# Fitting a minibinder to YuzD

A tyrosine sits in a loop of YuzD, a disulfide oxidoreductase from Bacilli, offering a ring to lean on and a hydroxyl for hydrogen bonds. An 85-residue minibinder is modelled against this site, mostly through its strands.

The target sequence: MNPEGIFLNGRDVKIEVYGADVICASCVNAPSSKDTYEWLEAAITRKYPDHSFTIDYIDIEQPVGDEERAAIAEQVRNDEFFYPLVRIGDEIVGEGYIRLKPVFAELEKRGFIPSN

The starting binder: GPPREEVIRVRILIRRDPNEVREEVVRDVRGQLIRVRVLAVPDPDFVVFQARIRDERDRVQHRFMVVRRPPGDEEIEIVIPVIVN

Predicted structure:
């Protein structure tokens, strides 16, 4: 089998949302990091229904996973990035307020094809 | 002392792209240092601001604000409410 026959078509796409569950009394109606995680999952599933992906929420105060996730969580805790921080593979596609256009653009670079 | 609400005014340049970050250190009315980091994320019709405020005890407050996008690249003043002790 040639290498082109095993080309990845988006099946291995991993999306990470680094967030915090802090409740802010003066931030009524502000989206939480969990809200962002849920919105992203729903939006991607709706736009790309024929593509599989994983999306993981990483609590920056208690990160679960490998050393790379722990290091990124540390950067967010140290105010190097705003949460929620979103990665696709090793690319950061947003921080703080997440826009869907950069997320979709990165997925399409990785072979996702939108459904009409 | 008892907690109270104060405001911090931050001037930040709004561009079409990319996102803008502004960092400042200010003093509250009691003289305590407050570190403020503001992210501005422009969208076609509005700008979303997120502010992270960190006091001398490393306590963090987060603010989320949405304002109408200015017609061009311009500096605007945002008002950030904070709780201070």
């Amino acid at each position: 089998m040639n290498p082109e026959g095993i080309f990845l078509n988006g099946r291995d796409v991993k999306i990470e949302v680094y967030g915090a569950d802090v409740i802010c009394a003066s931030c009524v109606n502000a989206p939480s990091s969990k809200d962002t995680y849920e919105w992203l999952e729903a939006a991607i599933t709706r736009k790309y229904p024929d593509h599989s992906f994983t999306i993981d929420y990483i609590d920056i105060e208690q990160p679960v996973g490998d050393e790379e996730r722990a290091a990124i969580a540390e950067q967010v805790r140290n105010d190097e990035f705003f949460y929620p921080l979103v990665r696709i593979g090793d690319e950061i596609v947003g921080e703080g307020y997440i826009r869907l256009k950069p997320v979709f653009a990165e997925l399409e670079k990785r072979g996702f094809i939108p459904s009409n | 002392g008892p907690p109270r609400e104060e405001v911090i005014r931050v001037r930040i340049l709004i561009r079409r792209d990319p996102n803008e970050v502004r960092e400042e250190v200010v003093r509250d009315v009691r003289g305590q240092l407050i570190r403020v980091r503001v992210l501005a994320v422009p969208d076609p019709d509005f700008v979303v601001f997120q502010a992270r405020i960190r006091d001398e005890r490393d306590r963090v407050q987060h603010r989320f604000m949405v304002v109408r996008r200015p017609p061009g690249d311009e500096e605007i003043e945002i008002v950030i409410p904070v709780i201070v002790n």

Nothing here was tested at the bench, so the structures and all changes in binding are predictions. Each step alters the parent, the best design so far. Target residues are marked as such, and all others belong to the binder.

## F46→Y + Q50→W + R52→W + F64→V

F46 touches target Y97, Q50 meets target F82 and G96, R52 forms a salt bridge with target D79, and F64 rests on target A30 and P31. What do three bulkier side chains and one smaller one do? They make binding less likely, by the model, and no reliable pose emerges. Crowding or the lost charge could be responsible, but the four replacements cannot be separated.

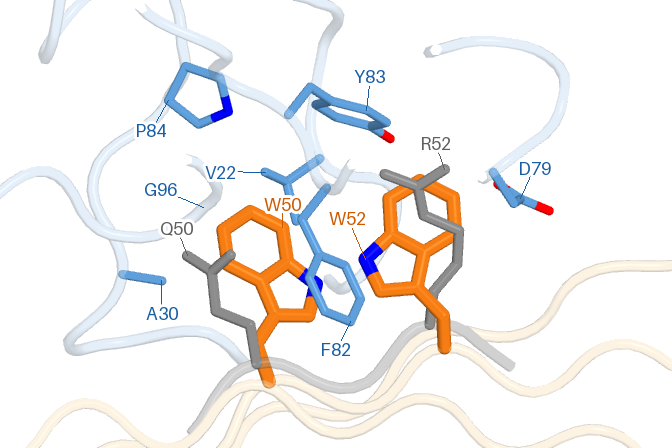
R52→W and Q50→W near target D79, F82 and G96, with old side chains gray, new ones orange and target residues blue. Dashes in these pictures mark polar contacts in a single prediction; only those that persist from model to model count as bonds in the text.

## R63→K

R63, on strand 5, hydrogen-bonds to target S26. Can lysine stand in? The model finds this variant less likely to bind and cannot place it with confidence. The charge is unchanged, so arginine's reach or bonding geometry may matter.

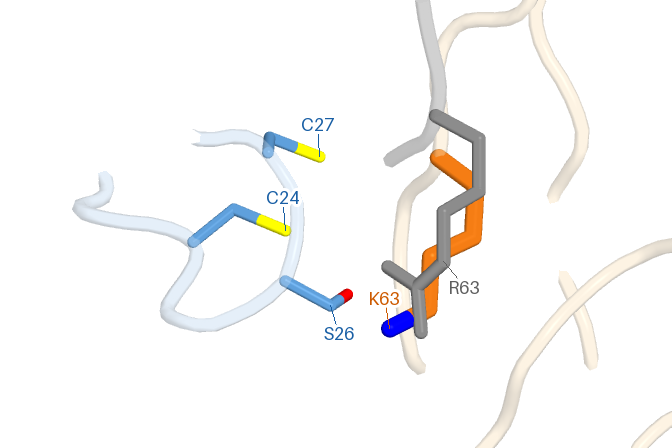
R63→K laid onto the parent's pose, beside target C24, S26 and C27.

## R54→Y

On strand 4, R54 pairs with target D79 and hydrogen-bonds to the backbone of target R77. How does tyrosine fare? Predicted binding becomes less likely, and the pose is uncertain. A neutral ring cannot form the salt bridge, which probably contributes.

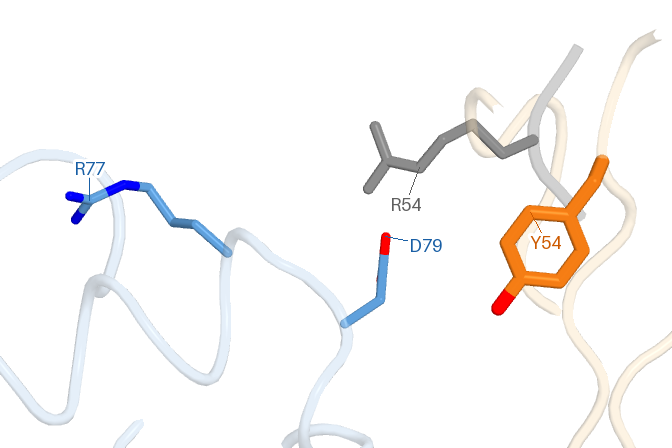
R54→Y with target R77 and D79.

## F64→R

What if F64, lying against target A30 and P31 from strand 5, becomes arginine? The design is less likely to bind, by the model. No dependable pose results, so this parent may rely on the ring's nonpolar contact.

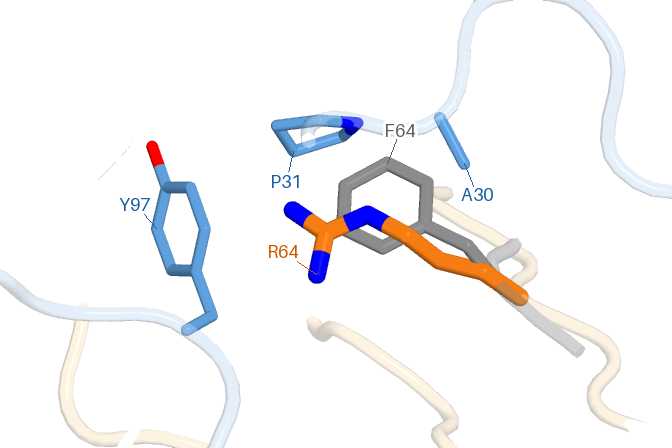
F64→R overlaid on the parent's pose, near target A30, P31 and Y97.

## R54→Q

Can glutamine take over R54's bonds to target R77 and D79? The model rates binding less likely and settles on no clear arrangement. Glutamine and tyrosine can both donate hydrogen bonds, which suggests that arginine's charge or length is what is missing.

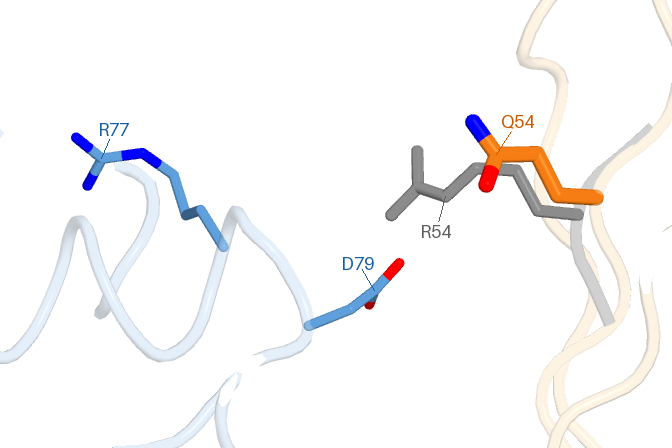
R54→Q beside target R77 and D79.

## N19→V

N19, in a loop, only grazes target R99. Does valine there make a difference? It makes the design more likely to bind, by the model, and joins the parent. V19 has no lasting contact with the target, so the benefit may come through the loop's shape.

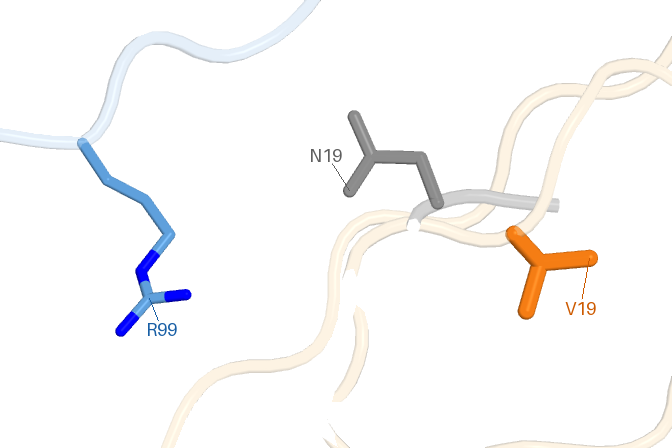
N19→V near target R99.

## V41→I + P42→A

On strand 3, V41 lies against target Y97 and R99, while the backbone of P42 hydrogen-bonds to that arginine. What follows from replacing both? The modelled chance of binding falls. I41 keeps its partners and Q50 gains a hydrogen bond to the backbone of target Y97, but A42 hardly reaches target R99. Proline's rigidity may have held the lost bond in place, though neither replacement is tested alone.

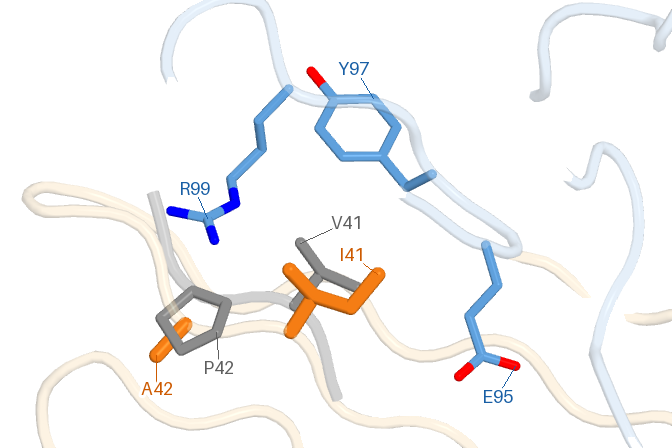
V41→I + P42→A with target E95, Y97 and R99.

## F64→R

In the parent carrying V19, F64 touches target C27 as well as target A30 and P31. How does arginine do in this setting? Binding is far less likely, by the model. The binder cannot be placed reliably, perhaps again because it loses the ring's packing.

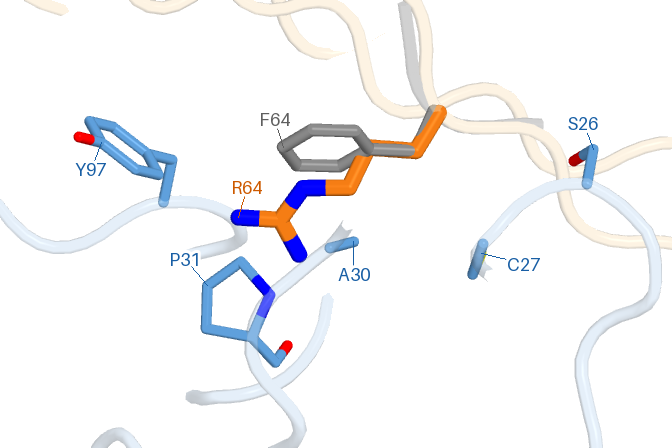
F64→R superimposed on the parent's pose, near target C27, A30 and P31.

## R37→Y

R37, on strand 3, lies along target D79 and F82 and hydrogen-bonds to the aspartate's backbone. Would tyrosine suit these neighbours? The model judges the variant far less likely to bind and offers no trustworthy pose. A stiff, neutral ring probably cannot match arginine's flexible reach toward this acidic loop.

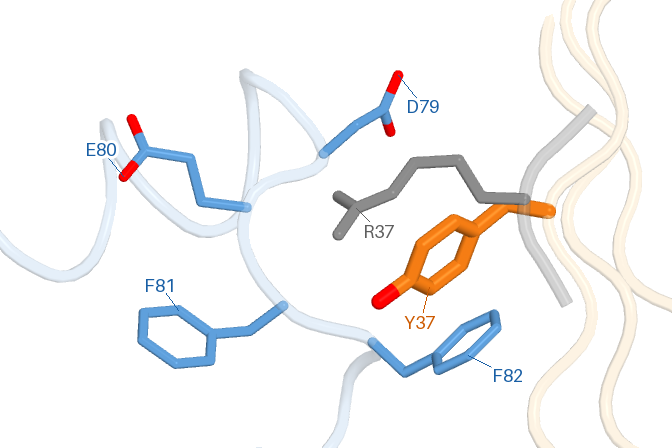
R37→Y beside target D79, E80, F81 and F82.

## P44→E

P44 sits in a loop with no steady hold on the target. What does glutamate bring? The result is more likely to bind, by the model, and becomes the parent. E44 also makes no stable contact, but its neighbour D43 now hydrogen-bonds to target Y97 and presses against target Y97 and R99. Removing proline plausibly lets the loop turn D43 toward them.

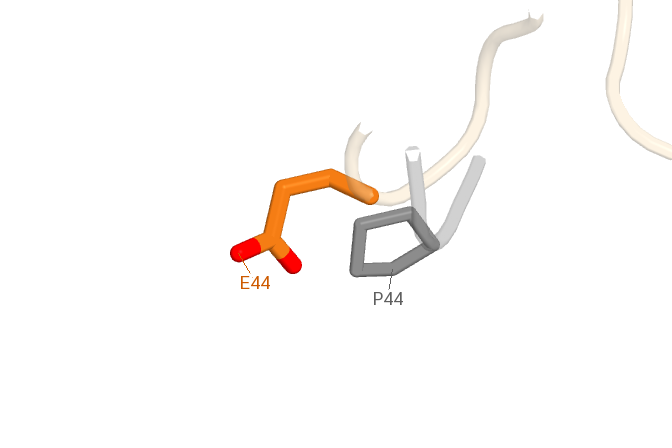
P44→E, with no target residue close enough to draw.

## V48→S + F64→P

V48, on strand 4, contacts target Y97, and F64 covers target A30 and P31. Can serine and proline fill these places? The predicted likelihood of binding drops sharply, leaving no convincing pose. Serine offers less nonpolar surface and proline tends to disrupt strands, so either could be responsible.

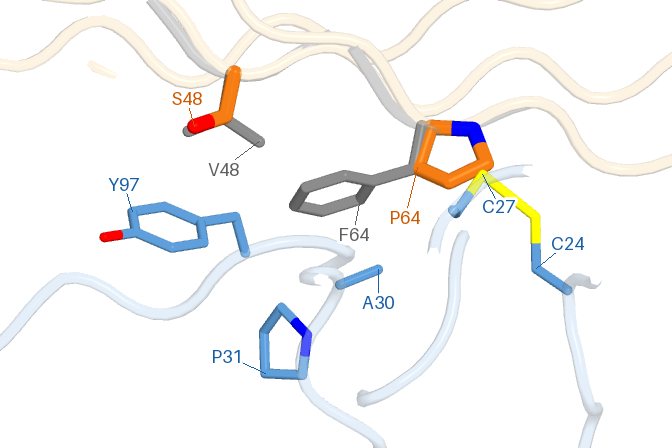
V48→S + F64→P laid onto the parent's pose, with target A30, P31 and Y97.

## D17→E

In this parent, loop residue D17 only brushes target R99. Does a longer acid change that? By the model, binding is about as likely as before, and the parent stays. E17 still scarcely meets the arginine, so the extra length alone seems to add little.

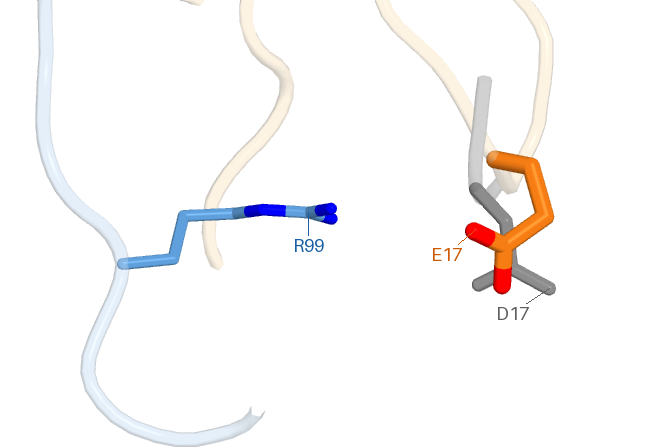
D17→E near target R99.

## I12→F + D17→E + P18→V + F64→R

I12 on strand 1 and P18 in a loop lack steady target contacts, D17 skims target R99, and F64 sits on target A30 and P31. What happens when all four change? The model finds binding more likely, and all four are carried forward.

E17 makes a backbone hydrogen bond to target R99. R64 makes one to target S26 and lies against target C27 and A30, while H62 gains contact with target C24. Since F64→R alone was unfavorable in earlier parents, its effect appears to depend on its surroundings, possibly including E44. No single replacement can take the credit.

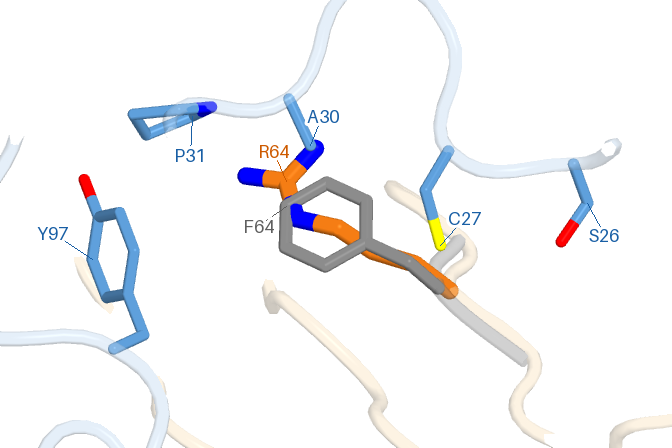
F64→R among target S26, C27, A30 and P31.

## E5→V + V26→I

Neither E5 on strand 1 nor V26 on strand 2 keeps in touch with the target. Do replacements there matter? The pair raises the modelled chance of binding and enters the parent. Neither new residue gains a steady partner, so contacts do not explain the result.

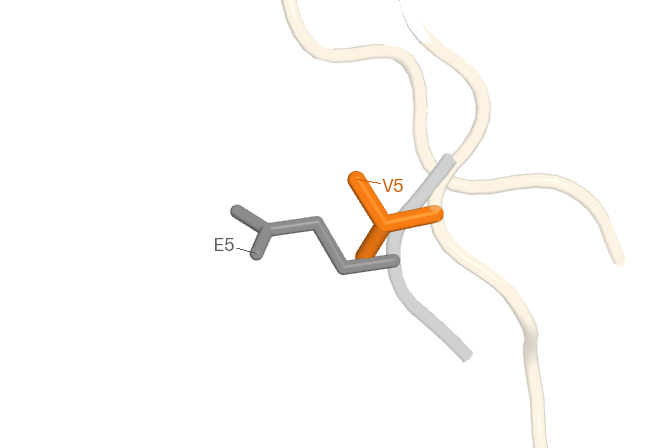
E5→V, with no target residue near enough to show.

## H62→Q

H62, on strand 5, now nestles against target V22 and C24. How does glutamine compare? The model sees little difference in the likelihood of binding, so histidine stays.

Q62 keeps target C24, loses target V22, and adds a backbone hydrogen bond to target S26 and a hydrogen bond to target Y83. Meanwhile, E17 switches its salt bridge from target R99 to target K101. The gains and losses may simply cancel.

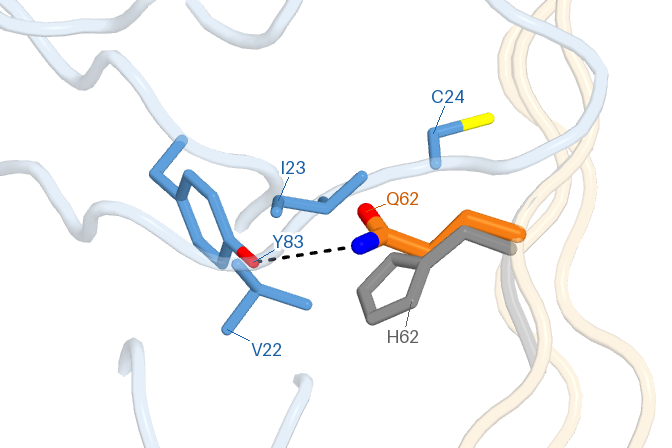
H62→Q with target V22, C24 and Y83.

## E17→Q + L39→Y

E17 holds target R99 through a salt bridge and a backbone hydrogen bond, and L39 on strand 3 fits against target F82 and E95. What comes of an amide and a larger ring? This design is far less likely to bind, by the model, and its pose is unresolved. Lost charge, crowding or both could account for it.

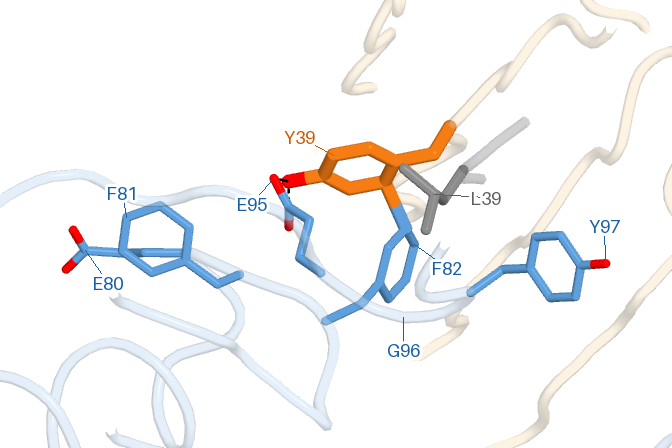
L39→Y near target F82, E95 and Y97.

## F46→L + Q50→M

On strand 4, F46 leans on target Y97, and Q50 on target F82 and G96. Can leucine and methionine do the same work? Binding comes out less likely in the model, and the parent is kept. M50 retains both partners and D43 picks up target R99, but L46 loses steady contact. The missing ring is the likelier cause, although this step does not isolate it.

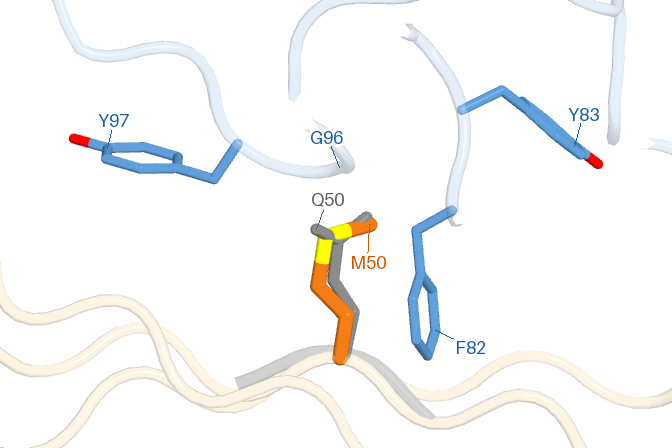
Q50→M beside target F82, Y83, G96 and Y97.

## The resulting design

The best design overall: GPPRVEVIRVRFLIRREVVEVREEVIRDVRGQLIRVRVLAVPDEDFVVFQARIRDERDRVQHRRMVVRRPPGDEEIEIVIPVIVN

It carries E5→V + I12→F + D17→E + P18→V + N19→V + V26→I + P44→E + F64→R. By the model, it is far more likely to bind than the start, and its interface is predicted with confidence. Of the new residues, only E17 and R64 steadily touch the target.

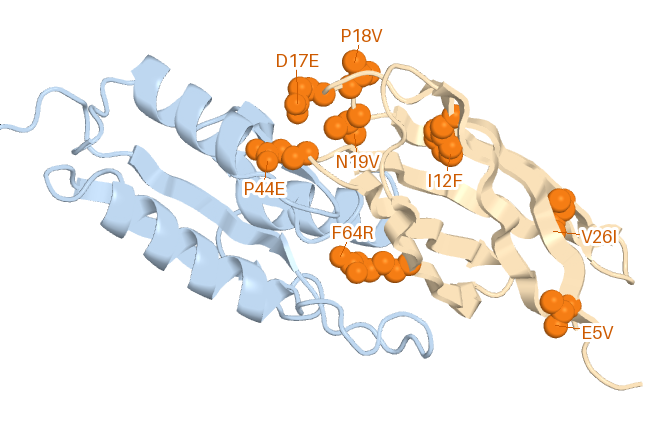
The final complex, with the target pale blue, the binder pale orange and side chains that differ from the start as orange spheres.

## What YuzD wants from a binder

The predictions favor arginines at 37, 52 and 54 around target D79. Beside them, L39 and Q50 cover target F82, while V41, F46 and V48 give target Y97 nonpolar company and D43 supplies a hydrogen bond. Target R99 is met by an acid at 17 and the backbone of P42. Near the target's cysteines, histidine or glutamine serves at 62, and arginine is preferred to lysine at 63 in the starting design. Arginine at 64 is favored only alongside other replacements.

The predictions argue against trading R37 or R54 for the neutral residues tried. From combined replacements, they more tentatively discourage large rings at 39, 50 and 52, smaller side chains at 46 and 48, losing proline at 42 and adding it at 64. They also favor looking beyond the interface, since several gains come from positions with no steady target contact.